Designing a minibinder against a Hyphomicrobiales cupin

The target is a cupin domain-containing protein from Hyphomicrobiales. The site lies mostly on its β-strands, where hydrophobic and aromatic side chains are bordered by charged loop residues.

Target sequence: MGEAIQVIDASHSQEIPIVEGVGNAKVVIWPGMGAFHRTFQLITLGEHSKTVQLCHPKSDAAYYVVTGQGVVIDIGTGATQELGEGGMVHIDANDRYQFVASSSGMKILGGPCPADESLYAGLSN

Starting binder, 63 residues: MDERIRVFTPLQFLDFLEKRKKNEIIKEIIRFAKRIVKKEGENSEIGRKIIILVMLYILYLPN

Backbone model:
């Protein structure tokens, strides 16, 4: 097992309000700690819960499904694609997307690069 | 179309990432990660950790 992985106490991580329903989105790597390129949120969605619609005008985003199942929706086209544990998602700049958990819930790690600072407006202080 | 939101298995994602990177050293690191993931399995403990490490350190390096 690699030593590069550190346990981060999520109870001390700040949250951003991008979850509708049960769950949260905790910032892991973000501009408040000096990270302006890669950013990562840990998004936990309870049963049938979902993110708000997301769009990063100047940033790509990538996500990894840590546990659970759900879908990602391309809001612009309406296309829906299944996601399960271990699945990965790439999203181009300016595409609008939404994650929706199944009955199992879904936990997702990822975020935009470069930082989409609008995500952190409530946290700037 | 095929440029919109794309969903991948971990091995497919590593292939996608390798094709986007121009730096040969970075490409070789991705190839090494692919070999480990293939050997151990995409859903194995080691495979999952390799994917997370690629996301943390390699994904957003310059192409």
């Amino acid at each position: 097992m690699g030593e590069a992985i550190q346990v981060i106490d999520a109870s001390h991580s700040q949250e951003i309000p991008i979850v509708e329903g049960v769950g949260n989105a905790k910032v892991v790597i973000w501009p408040g700690m000096g990270a302006f390129h890669r950013t990562f949120q840990l998004i936990t969605l309870g049963e049938h819960s979902k993110t708000v619609q997301l769009c990063h005008p100047k940033s790509d985003a990538a996500y990894y499904v840590v546990t659970g199942q759900g879908v990602v929706i391309d809001i612009g086209t309406g296309a829906t694609q299944e996601l399960g544990e271990g699945g990965m998602v790439h999203i181009d700049a300016n595409d609008r997307y939404q994650f929706v958990a199944s009955s199992s819930g879904m936990k997702i790690l990822g975020g935009p690069c470069p930082a989409d600072e609008s995500l952190y407006a409530g946290l700037s202080n | 179309m095929d440029e919109r939101i794309r969903v991948f298995t971990p091995l497919q994602f590593l292939d996608f990432l390798e094709k986007r990177k121009k730096n040969e050293i970075i490409k070789e690191i991705i190839r090494f990660a692919k070999r480990i993931v293939k050997k151990e399995g995409e859903n194995s403990e080691i495979g999952r950790k390799i994917i997370i490490l690629v996301m943390l350190y390699i994904l957003y390096l310059p192409n």

The binder pairs a short strand with target M88 and H90 and rests its first and third helices on the site. All structures and effects on binding here are computational calls from a model of the interface, not measurements. Each mutant is made from and compared with the template, the best design so far. Mutations always refer to the binder.

1. Binder loop residue Y60 lies against target R38, F40 and C113 and hydrogen-bonds to the target's G111 backbone. Does Y60P improve recognition of the target? Prediction: Yes, recognition improves, and this becomes the template. Proline keeps the R38 and C113 contacts, and its backbone hydrogen-bonds to target H37. Removing the bulky ring may let the loop settle into this bond.

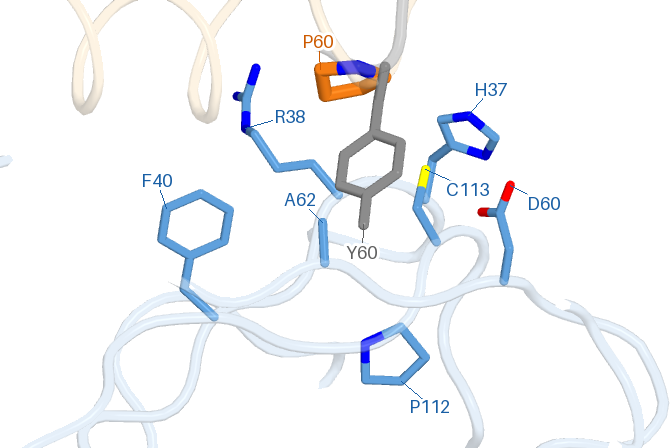
Y60P beside target H37, R38, F40 and C113, with the old side chain gray, the new one orange and target residues blue. Dashes in these pictures mark polar contacts in a single prediction; the text follows the consensus of the predictions, so the two can differ.

2. Binder K19, in the first helix, has no steady target contact, and L59, in the third, grazes target A62. Where does K19R/L59E land relative to the template? Prediction: Above it, so both mutations are kept. Binder R19 stays uninvolved, while E59 forms a salt bridge with target R38, which loses its bond to the binder's L56 backbone. Replacing a marginal contact with a charge pair is the likely gain, though neither mutation is tested alone.

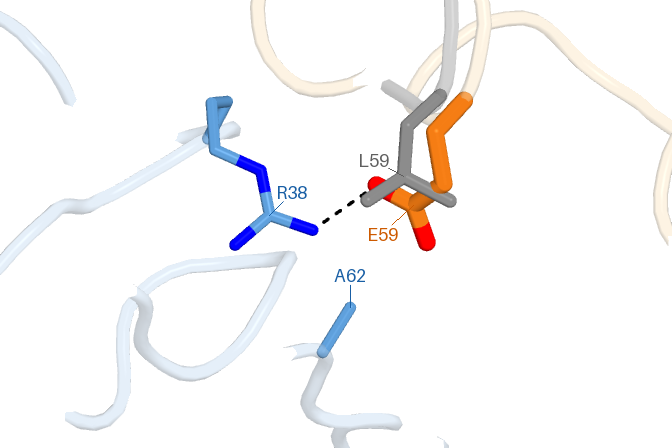
L59E with target R38 and A62.

3. Binder loop residue E3 brushes target Q81, while first-helix R20 forms a salt bridge with target D60 and a hydrogen bond with H90. Could you check whether E3Q/R20Q gives the target a stronger partner? Prediction: No, an equivalent one, and the template stands. Neither glutamine holds a contact, suggesting that the arginine's polar bonds add little.

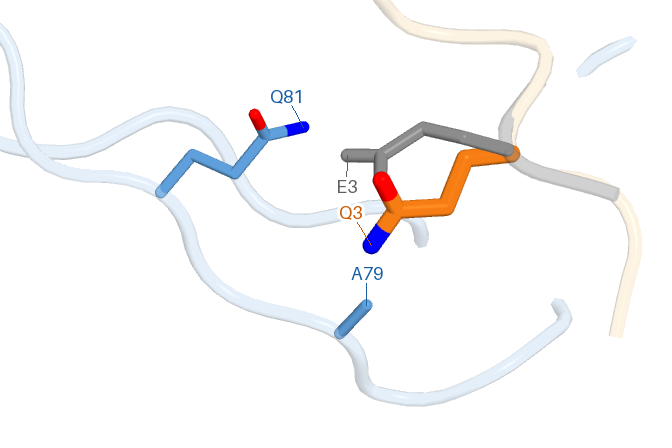
E3Q with target A79 and Q81.

4. Binder E59 pairs with target R38. What is the verdict on E59Y: a help, a hindrance, or neither? Prediction: Neither, really, so glutamate stays. Tyrosine sits against target A61, A62, H90 and C113, hydrogen-bonding to H90 and the A61 backbone, while binder R48 loses its bond to target V66. The new contacts may simply offset the lost ones.

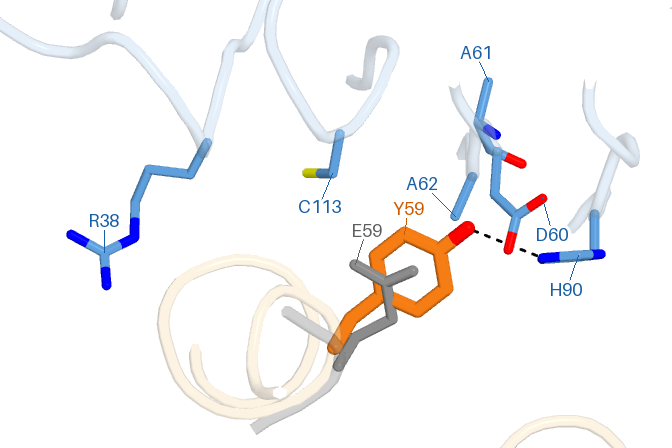
E59Y among target R38, A61, A62, H90 and C113.

5. In the binder's third helix, R48 touches target Y64, bonds to the V66 backbone and forms a salt bridge with E85, while binder L56 rests on target F40. Does R48Q/L56G enhance binding? Prediction: No, it greatly reduces binding, and the mutant is dropped. Glutamine contacts and hydrogen-bonds to target Y64 only, and glycine scarcely reaches R38 or F40. Lost charge pairing, lost packing and glycine's tendency to loosen helices could all contribute.

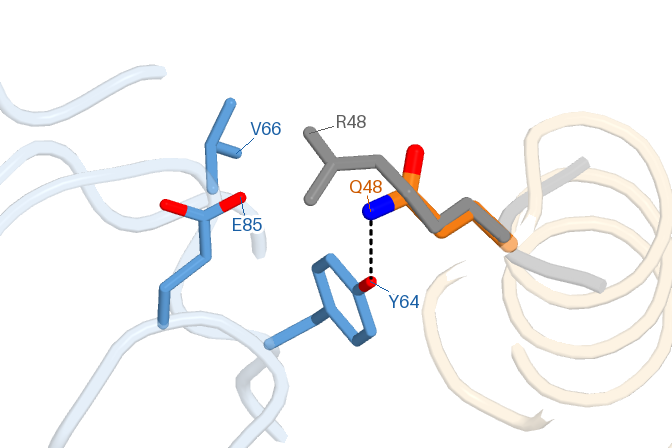
R48Q with target Y64, V66 and E85.

6. Binder strand residue F8 pairs backbone to backbone with target M88, and loop residue N43 skims target E85. Does F8M/N43L confer improved recognition? Prediction: Yes, recognition improves, giving a new template. Methionine keeps the backbone bond, and leucine only brushes target E85 and G86. These contacts do not explain the gain.

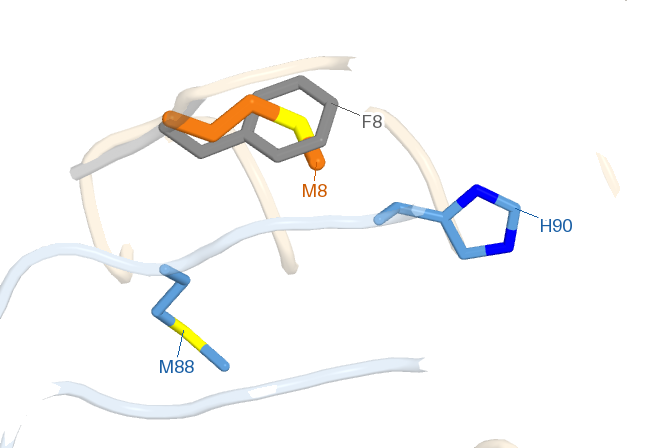
F8M with target M88 and H90.

7. On the binder's strand, I5 nestles among target V72, D74, I91 and Y97, with a backbone bond to Q81. Binder R6 bonds to target H90 through backbone and side chain and forms a salt bridge with D92. Where does I5W/R6Y land? Prediction: Far below the template, which stays. Tryptophan merely grazes target H90. Tyrosine keeps the backbone pairing, touches target I91 and bonds to D74 and D95, while binder R4 and V7 gain bonds to target D74 and Q81, respectively. Tryptophan is probably too large for isoleucine's niche and displaces the strand.

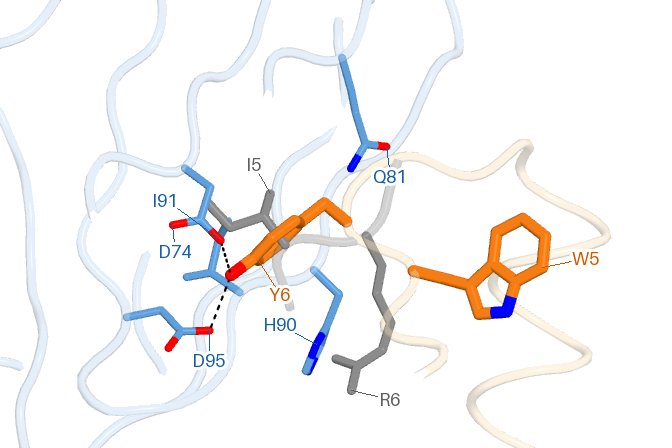
I5W/R6Y with target D74, Q81, H90, I91 and D95, the old binder overlaid on the new pose.

8. Binder R6 engages target H90 and D92, and P10, in the first helix, lies on target G86 and M88. Could you check whether R6S/P10I makes a stronger partner? Prediction: No, a weaker one, so it is set aside. Serine retains only the backbone pairing, isoleucine meets target Y64 and M88, and binder R4 gains a backbone bond to target D92. The cost may come from serine's short reach, isoleucine's branched bulk, or both.

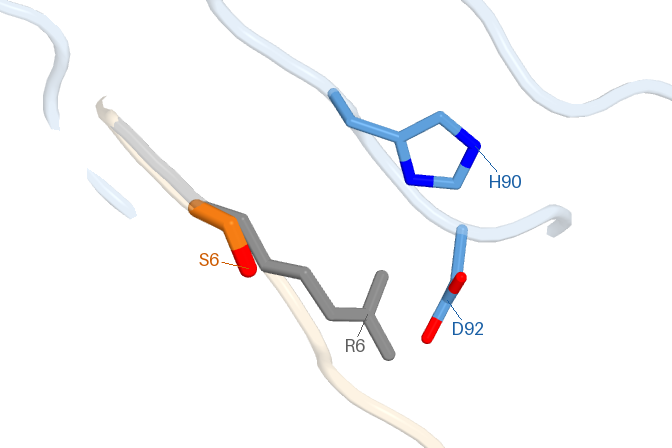
R6S with target H90 and D92.

9. Binder R48 bonds to target Y64, V66 and E85, and binder E59 to target R38. Is R48G/E59S a help, a hindrance, or neither? Prediction: A large hindrance, and the template stands. Glycine hardly reaches Y64, and serine offers R38 only a hydrogen bond. Both salt bridges are gone, and the similar fall in mutant 5 suggests, without isolating it, that binder R48 matters.

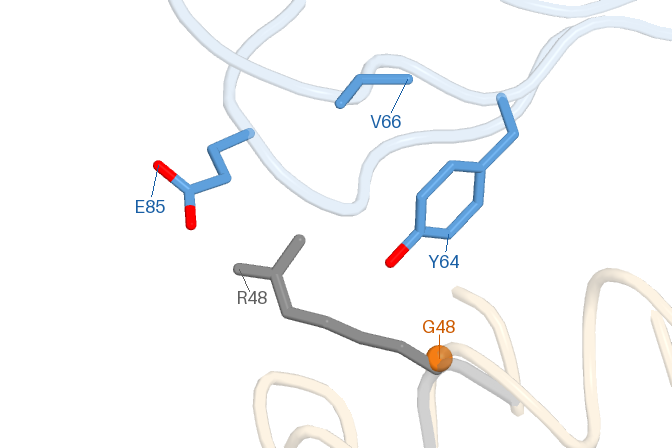
R48G with target Y64, V66 and E85.

10. Binder E3 lightly touches target D92 and D95, first-helix F16 leans on target H90, and third-helix Y57 has no lasting contact. Does E3P/F16A/Y57W enhance binding? Prediction: No, it reduces binding and is not kept. None of the new residues holds the target. Binder L43 gains contact with target E85, and binder R20 loses its salt bridge. Since that bridge looks dispensable in mutant 3, lost aromatic packing against H90 is a more plausible cause.

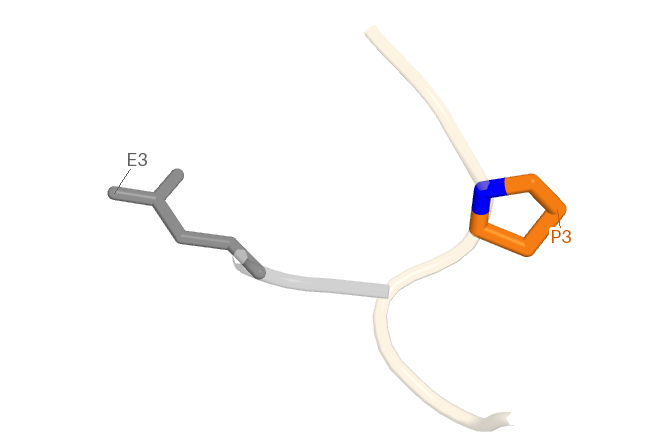
E3P, with the old binder overlaid on the new pose and no target residue near enough to draw.

11. Binder loop residue D2 grazes target D92, while binder P60 touches target R38 and C113 and bonds to H37. Does D2E/P60G improve recognition? Prediction: No; recognition is essentially unaffected, and the template stays. Glutamate makes no steady contact, and glycine keeps just the backbone bond to H37. That bond may matter more than proline's packing.

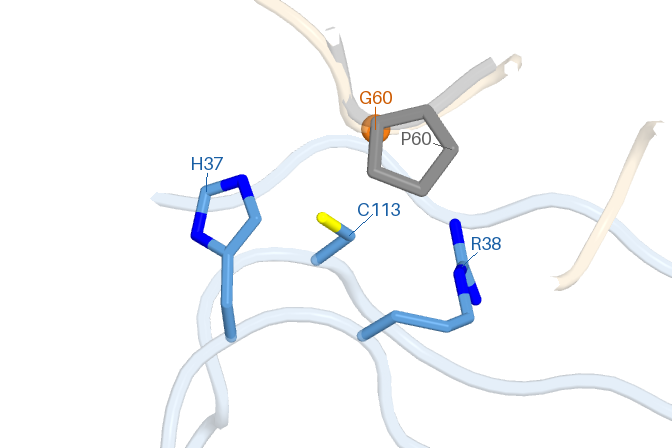
P60G with target H37, R38 and C113.

12. Binder R6 bonds to target H90 and D92, while binder Y57 has no regular partner. Where does R6Y/Y57K land? Prediction: On par with the template, which is retained. Lysine stays uninvolved. Tyrosine preserves the backbone pairing and lies against H90, perhaps making up for the salt bridge. This points toward I5W as the main problem in mutant 7.

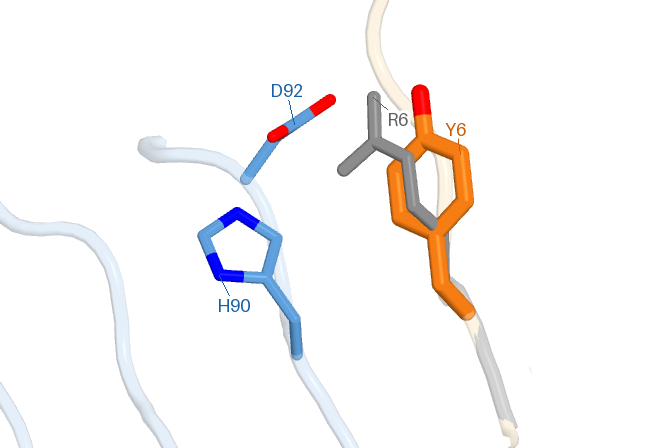
R6Y with target H90 and D92.

13. M1, at the binder's amino terminus, has no steady hold on the target. Could you check whether M1N gives a stronger partner? Prediction: No, an equivalent one, so it is not adopted. Asparagine is equally unengaged, which probably explains the tie.

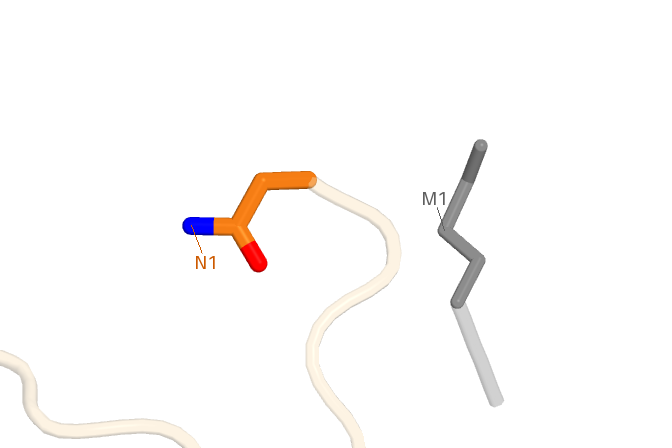
M1N, with the old binder overlaid on the new pose and no target residue within drawing range.

14. Binder D2 skims target D92, binder P10 rests on target G86 and M88, and third-helix I51 covers target Y64 and M88. What is the verdict on D2S/P10A/I51S? Prediction: A hindrance, leaving the template in place. Binder S2 has no stable contact, A10 only brushes proline's partners, and S51 keeps target Y64 alone. Binder M55 also loses target F40. The smaller side chains likely leave the hydrophobic patch around target M88 poorly covered.

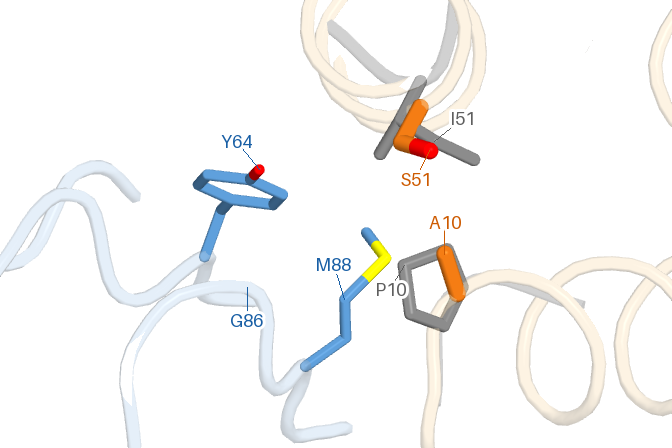
I51S and P10A with target Y64, G86 and M88.

15. Binder E3 brushes target D92 and D95, second-helix I25 has no lasting contact, and third-helix I52 touches target L109. Does E3P/I25K/I52L enhance binding? Prediction: Yes, it enhances binding, and all three carry forward. Proline grazes D95, lysine stays uninvolved, and leucine lies against target Y64. Leucine may fit this aromatic surface better, but its share cannot be separated from the others.

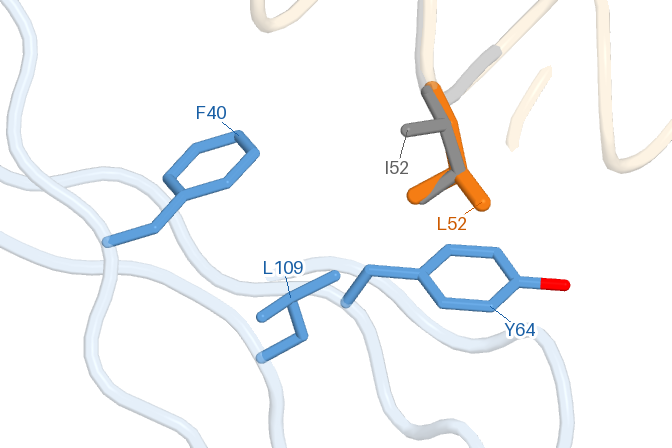
I52L with target F40, Y64 and L109.

16. Binder loop residue L43 just reaches target E85 and G86. Does L43S confer improved recognition? Prediction: No; recognition is about the same, and leucine stays. Serine has no steady contact, and binder P10 loses touch with target G86. Leucine's light contacts seem to contribute little.

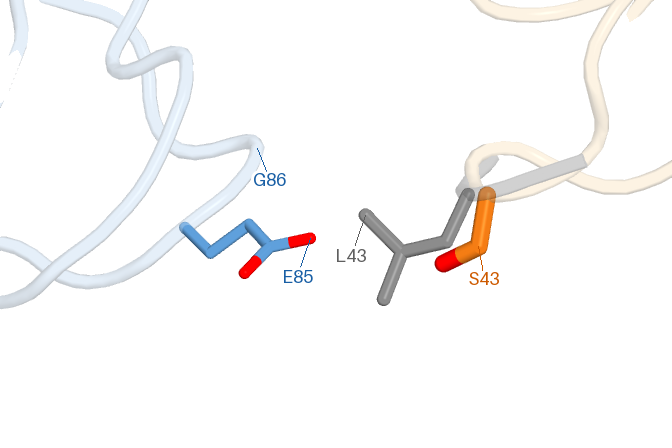
L43S with target E85 and G86.

The best design overall is mutant 15, which carries E3P/F8M/K19R/I25K/N43L/I52L/L59E/Y60P. It is predicted to bind far better than the start, with a confidently modelled interface.

Final sequence: MDPRIRVMTPLQFLDFLERRKKNEKIKEIIRFAKRIVKKEGELSEIGRKIILLVMLYIEPLPN

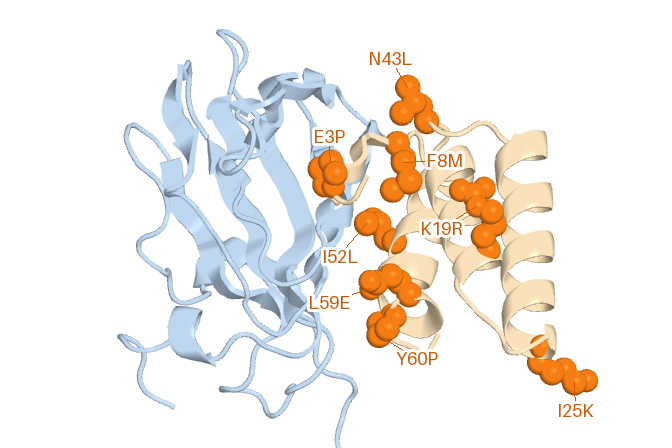
The whole final complex, with the target pale blue, the binder pale orange and side chains that differ from the start as orange spheres.

What does this target want from a binder? The predictions favor a strand whose positions 4, 6 and 8 pair with the backbone of target D92, H90 and M88. They favor a compact hydrophobic residue, isoleucine, at binder position 5, and accept arginine or tyrosine at 6.

On the helices, they favor nonpolar cover: binder P10, F13, I51, L52 and M55 over the patch around target Y64 and M88, and binder F16 against target H90. Around this core, they favor binder R48 opposite target E85, glutamate or tyrosine at binder position 59, and proline or glycine at 60, where the backbone can bond to target H37.

The predictions argue against great bulk at binder position 5, removing R48, and shrinking F16, I51 or L56, although each warning comes from mutants with several changes. Extra polar bonds alone are a poor guide, since a mutant can gain several and still be predicted to bind far worse.